# Fitting a nanobody to a heme-binding protein

How can a binder grip a largely helical surface where small and hydrophobic residues lie among charged ones? It has to cover the nonpolar patches closely while leaving each charge either a partner or access to water. Here a nanobody faces that problem on a heme-binding protein from Lactobacillaceae. All structures and outcomes are computed, and none has been checked by experiment.

Target sequence: MTKYVQNRQDITLVLASQMISYGIKQATANNVQVSISVINMSGKLKAFVQMDDAAPVSVQVAIDKATSAVLLQDDSGVFESFVNDGQPAMMTTPGVLPLRGGVPIRINNSIIGAVGVSGSTSEGDLALSRSIAIYANKLIEDNQ

Starting nanobody: EVQLVESGGGLVQAGGSLRLSCVASGIDIKNNIMAWYRQPPGNERDWVATIVDEDAEYADSVKGRFTVSRDNAKNTLYLQMNSLEPEDTATYYCWDGAYQIWGQGTLVTVSS

A model of the two together, with the target as the first chain:
């Protein structure tokens, strides 16, 4: 049977809001001030926070990291590695930022959105994004 | 005073196993976000695994073969590496998120 349309899951506000609240808690526990964004499957901002002492540059960077993860359908750090490992022309790819810290949220084999963090070191940003994604997966599993 | 010290690296045949340890001193790792990274020869440092409380996430290349865990009583993070392949050859680094510090690294060489 030919399919002309398909269904695609997208992150809800309830989950995105809980991800933001958890992210603030984790950033505070790790003594960093960050911006945290949640991007939906349309590549649009679903939820966002800038912690009071997070540098202004972190706002757009957090959004762009998560947006990149949705557009790439993979961690933004994979794209960073392509650029750094000798493919610098990849920096011209429209709409993607080659910086780690954007992590997709997955259900089984499907991505439903992404989280992005900016404001600490690159490793710190990634660690926070990973922790938020782990938390989101736990919430999804516990709701089944 | 504050440091992370990795150990347990060495030479191992393909298919073998190693367990890396990361002992923290001057800090308490309980409840910290912790991670393992690795740097293959001539390449940049790659993310391997992250642990938050008792939950963990792994890079696709190591999922199912590597397990991260921690023993809060010993203030130690572990990386159990099974089914090792030559592509796993790297210097492995422990990282603590609360203090954003690195260990010195421990070399793992997997011979074919």

Numbering is sequential along each chain rather than by an antibody scheme. Each variant is built on and compared with the running best, initially the starting nanobody.

## Ile33His

Can histidine replace an isoleucine in the binder's CDR1? The mutation is computed to be strongly unfavorable. Ile33 rests against target Ala127 and Ser131, whereas the variant cannot be placed reliably. A polar ring probably suits this compact helical patch poorly.

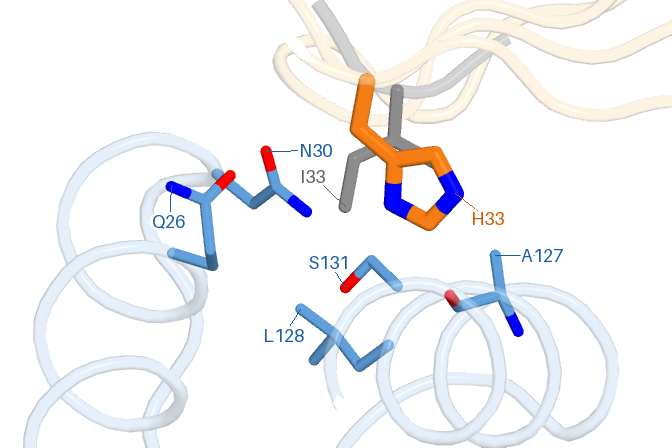
Ile33His near target Ala127 and Ser131, with the old side chain gray, the new one orange and target residues blue. In every panel, a dashed line is a polar contact in that particular model; the discussion ignores those that don't recur across predictions.

## Glu57Arg

What does reversing a charge in CDR2 do? The modelled interface deteriorates. Binder Glu57 forms a salt bridge with target Arg130 and lies against Ile134. Arginine yields no dependable binding arrangement, plausibly because it sets two positive charges face to face.

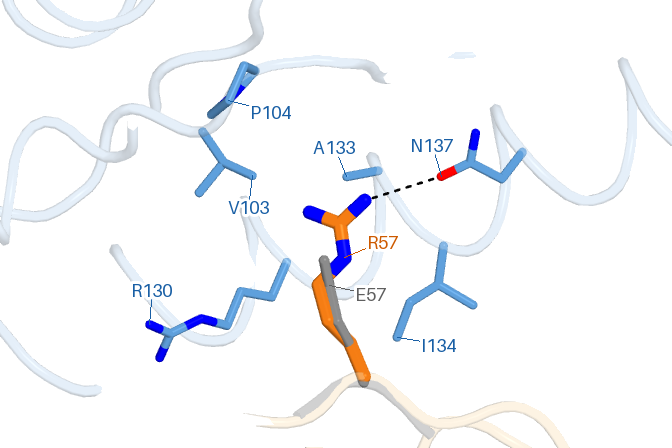
Glu57Arg with target Arg130 and Ile134.

## Trp95Ser

How does serine fare in place of a CDR3 tryptophan? It is expected to reduce affinity sharply. Binder Trp95 covers target Glu123, Gly124 and Ala127, where small side chains leave room for a broad ring. The variant's placement is uncertain, but serine seems too small to span that surface.

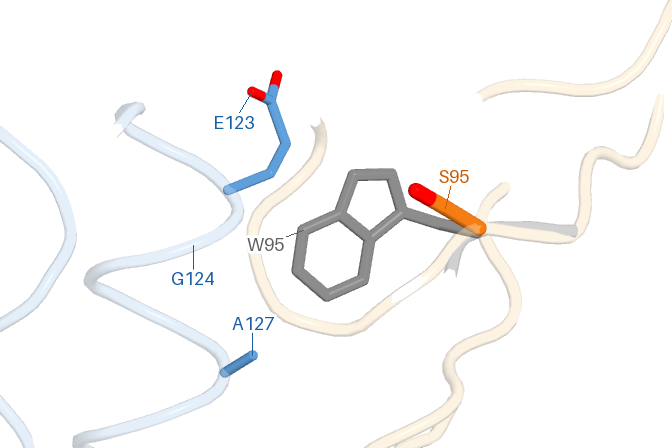
Trp95Ser laid onto the earlier design's pose, with target Glu123, Gly124 and Ala127.

## Asp55Gly

What happens when this CDR2 residue loses its side chain? The modelled interface improves greatly, and the variant becomes the running best. Binder Asp55 contacts target Ile134 and forms a salt bridge with Lys138, while glycine only grazes Ile134.

Next door, however, binder Glu54 now settles against target Tyr22 and Tyr135 and hydrogen-bonds to Tyr22. Glycine's flexibility may permit that fit, apparently outweighing both the lost bridge and the framework contacts lost with target Asn84 and Leu126.

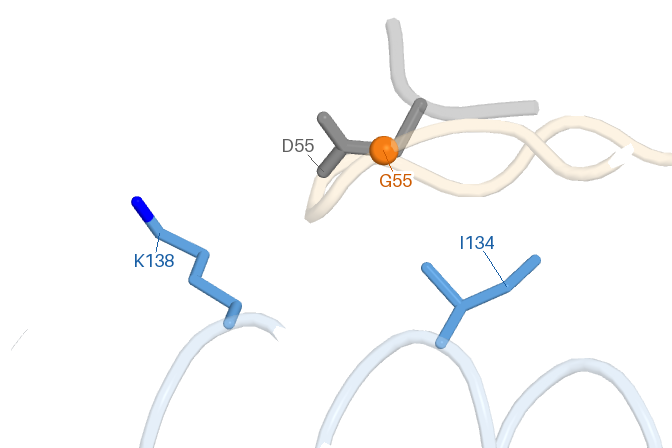
Asp55Gly with target Ile134 and Lys138.

## Gly97Ile

Does a CDR3 glycine benefit from becoming isoleucine? This is computed to be highly unfavorable. Binder Gly97 hardly reaches target Asn30, while isoleucine presses against Asn30 and Gly124. Meanwhile binder Ala98 loses its backbone hydrogen bond to target Asn30, suggesting that the bulk displaces the loop.

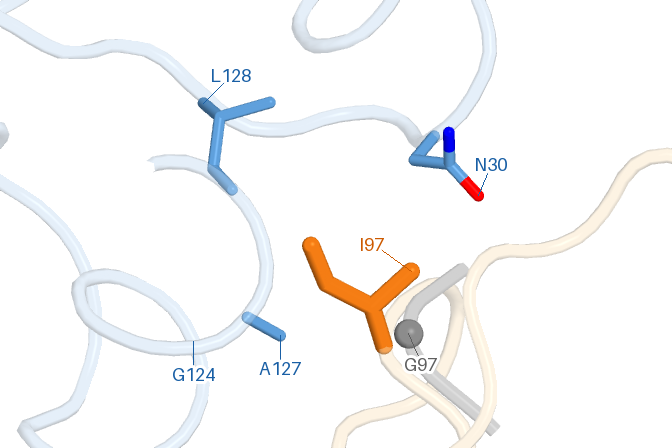
Gly97Ile with target Asn30 and Gly124.

## Glu54Ser

Will a shorter polar side chain serve in CDR2? Serine is expected to reduce affinity. Binder Glu54 lies along target Tyr22, Tyr135 and Lys138, which serine only brushes. Binder Asp53 takes over hydrogen bonding to Tyr22, but that apparently cannot replace glutamate's reach.

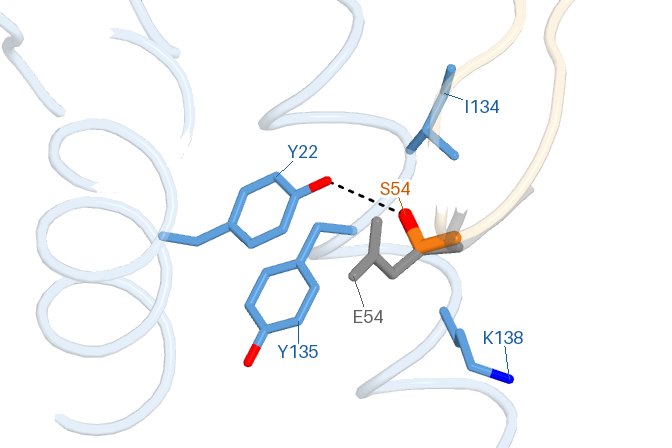
Glu54Ser with target Tyr22, Tyr135 and Lys138.

## Gly55Lys

What follows from placing a positive charge at binder position 55? The modelled interface deteriorates severely. Glycine sits lightly beside target Ile134, while lysine gives no trustworthy complex to inspect. Lost loop flexibility or repulsion from target Lys138 could contribute.

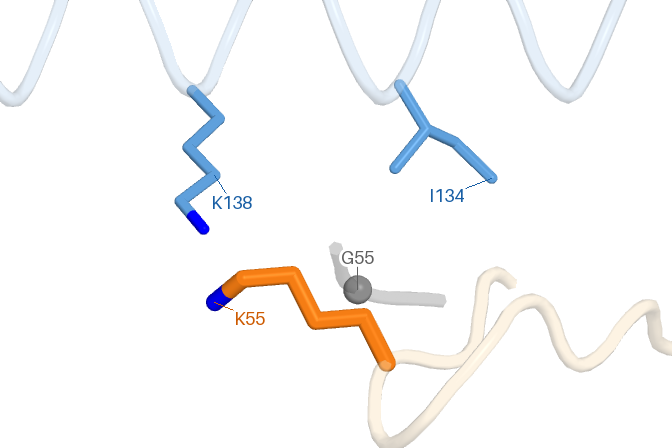
Gly55Lys with target Ile134 and Lys138.

## Glu54Leu

Would a hydrophobic residue suit binder position 54? Leucine is computed to be unfavorable. It still meets target Tyr22 and Tyr135, and binder Trp47 regains target Leu126, but the Tyr22 hydrogen bond and Lys138 contact disappear. Taken with serine, this suggests that both length and a polar tip matter.

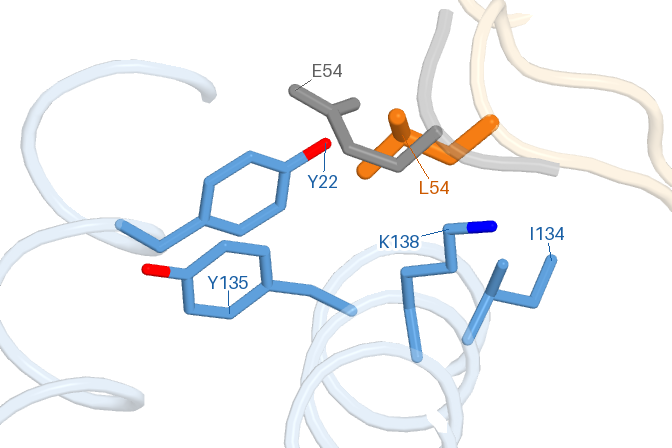
Glu54Leu with target Tyr22, Tyr135 and Lys138.

## Ala98Thr

What does a hydroxyl group bring to this CDR3 position? Expected affinity is essentially unchanged, so the running best keeps alanine. Threonine preserves the backbone hydrogen bond to target Asn30 and exchanges alanine's packing for further hydrogen bonding there, which may only repay the cost of shedding water.

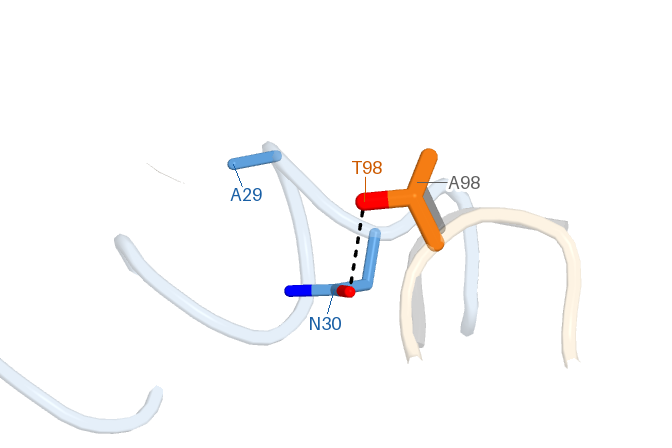
Ala98Thr with target Ala29 and Asn30.

## Gly97Gln

Is a flexible, polar side chain useful at binder position 97? The modelled interface deteriorates. Glutamine reaches target Asn30 and Gly124 and hydrogen-bonds to the Gly124 backbone, much more contact than glycine makes. These gains do not explain the outcome.

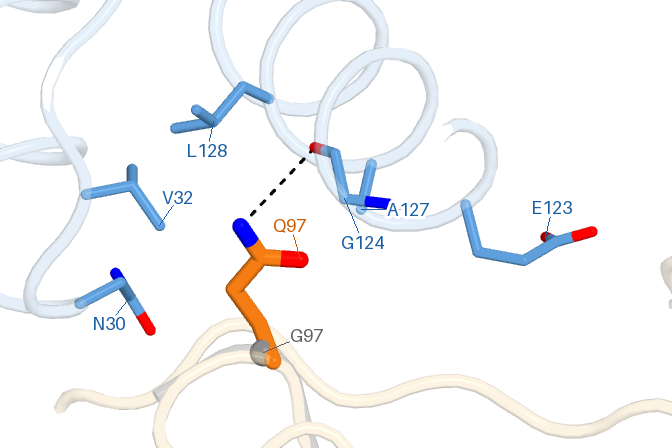
Gly97Gln with target Asn30 and Gly124.

## Asn31Phe + Gly97Met

How do hydrophobic residues in CDR1 and CDR3 fare together? The pair is expected to reduce affinity. Binder position 31 only skims target Gln26 before and after, while Met97 spreads over target Asn30, Val32, Gly124 and Leu128.

Binder Ile33 gains a backbone hydrogen bond to target Asn30, but binder Ala98 and Glu54 lose their hydrogen bonds to target Asn30 and Tyr22, respectively. Neither mutation can be blamed alone.

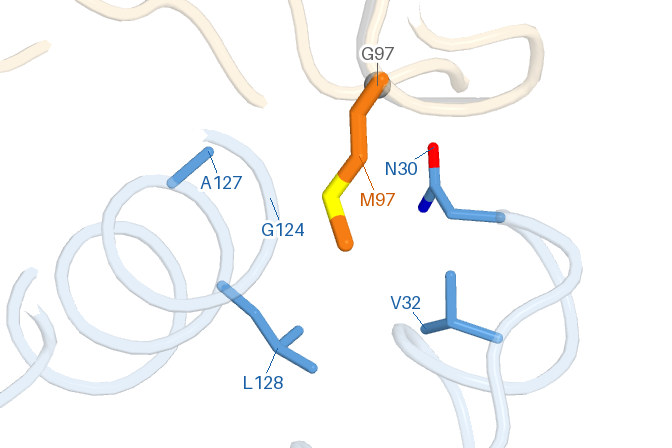
Gly97Met with target Asn30, Val32, Gly124 and Leu128.

## Gly55Arg

Does arginine's long reach help at binder position 55? It is computed to be very unfavorable. Unlike glycine, it leans on target Ile134 and Lys138 and forms a salt bridge with Glu141. Yet binder Glu54 loses target Tyr22 and Tyr135, which appear to be the more valuable partners.

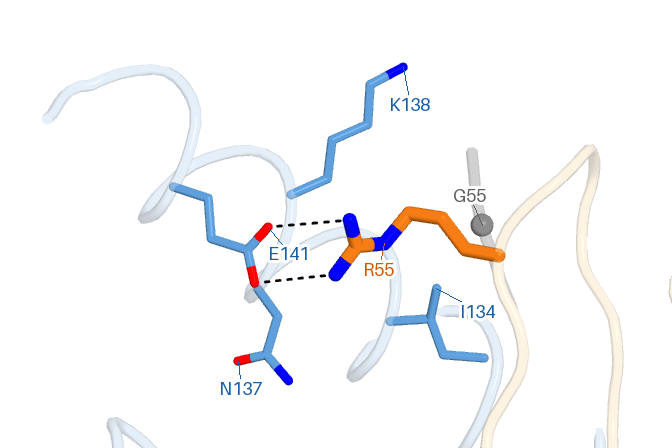
Gly55Arg with target Ile134, Lys138 and Glu141.

## Ala98Lys

What about lysine at binder position 98? It is expected to enhance affinity and enters the running best. Like alanine, it rests on target Asn30 and hydrogen-bonds to it through the backbone, so the contacts leave the gain unexplained.

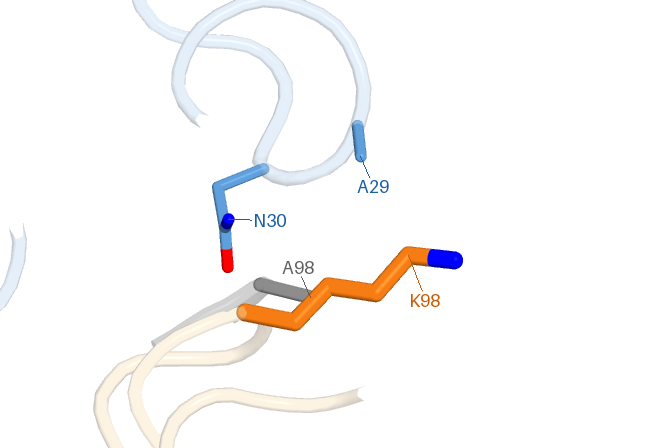
Ala98Lys with target Ala29 and Asn30.

## Glu57Asp + Lys98Pro

What comes of a shorter acid in CDR2 and a proline in CDR3? The modelled interface improves, and both mutations join the running best. Binder Asp57 retains the salt bridge to target Arg130 and the contact with Ile134, and now also nestles against Arg130. Binder Pro98 stays against target Asn30, while the backbone hydrogen bond shifts to target Asn31.

Elsewhere, binder Ile33 and Tyr37 gain contact with target Gln26 and Glu123, respectively, and binder Gln100 loses its packing against target Thr121. Less mobile residues may help, but the two mutations' contributions cannot be separated.

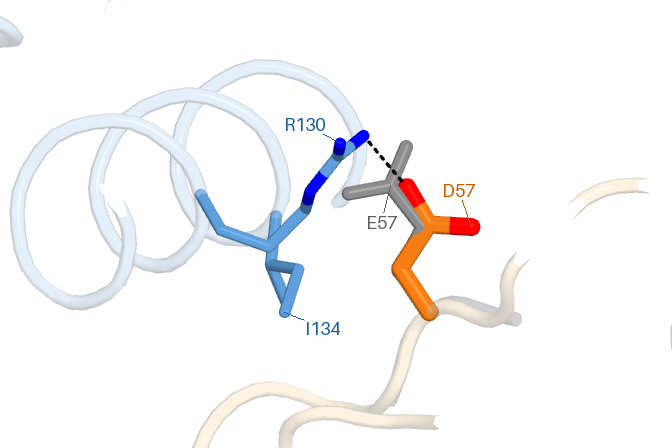
Glu57Asp with target Arg130 and Ile134.

## Gly55Val

Could a small hydrophobic residue work at binder position 55? Valine is expected to reduce affinity substantially. It meets target Ile134 more fully than glycine does, but binder Glu54 again parts from target Tyr22 and Tyr135. Since valine is neutral, charge alone seems unlikely to explain this position's preference.

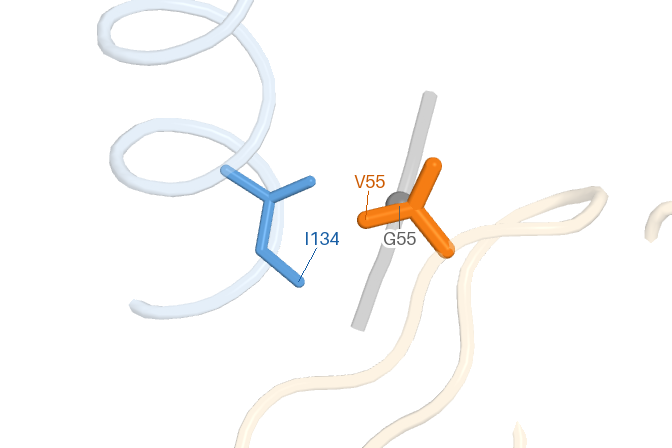
Gly55Val with target Ile134.

## Val52Tyr

How does the interface respond to a larger, aromatic residue in CDR2? In the model, it deteriorates markedly. Binder Val52 sits on target Ser131 and Ile134, and tyrosine adds contact with Arg130 and a hydrogen bond to the Ser131 backbone. However, binder Ile33 loses target Gln26, Ala127 and Ser131, as though the ring wedges CDR1 away.

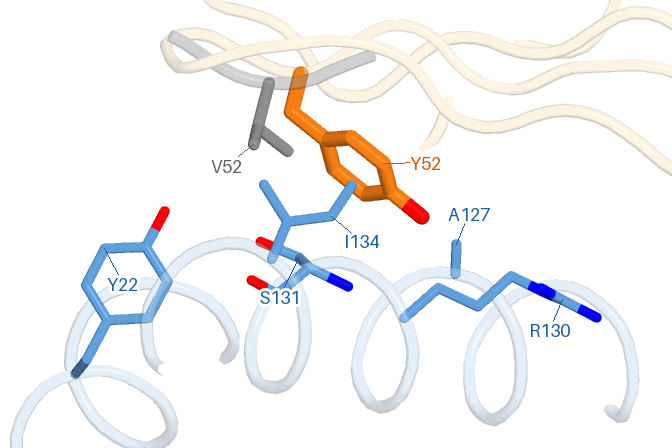
Val52Tyr with target Arg130, Ser131 and Ile134.

## The resulting nanobody

The overall best design carries Asp55Gly + Glu57Asp + Ala98Pro. Its interface is confidently predicted and is computed to be far more favorable than the starting one.

Final sequence: EVQLVESGGGLVQAGGSLRLSCVASGIDIKNNIMAWYRQPPGNERDWVATIVDEGADYADSVKGRFTVSRDNAKNTLYLQMNSLEPEDTATYYCWDGPYQIWGQGTLVTVSS

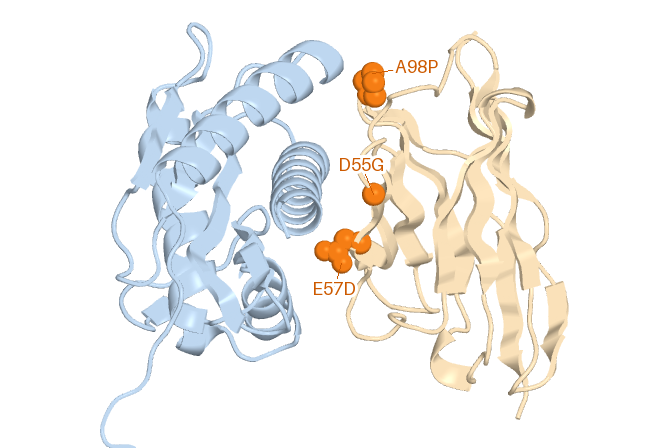
The whole final complex, with the target pale blue, the binder pale orange and side chains that differ from the start as orange spheres.

## What this target wants

The predictions favor close nonpolar coverage of the target helix running through Glu123 to Lys138. On the binder, that means a broad aromatic ring at position 95, an aliphatic side chain at 33 and a compact one at 52. Binder Tyr37, Trp47, Thr50, Gln100 and Trp102 also make contact, though their alternatives are untested.

Among polar contacts, the models favor an acid at binder position 57 facing target Arg130, and glutamate at 54 reaching target Tyr22, Tyr135 and Lys138. The latter fit appears to depend on glycine at binder position 55. Binder position 98 is more tolerant, with proline preferred in combination with Asp57.

The predictions argue against side chains at binder positions 55 and 97, bulk at 52, a positive charge at 57, a polar ring at 33 and a small residue at 95. They repeatedly favor preserving a neighbor's fit over adding contacts at the mutated residue.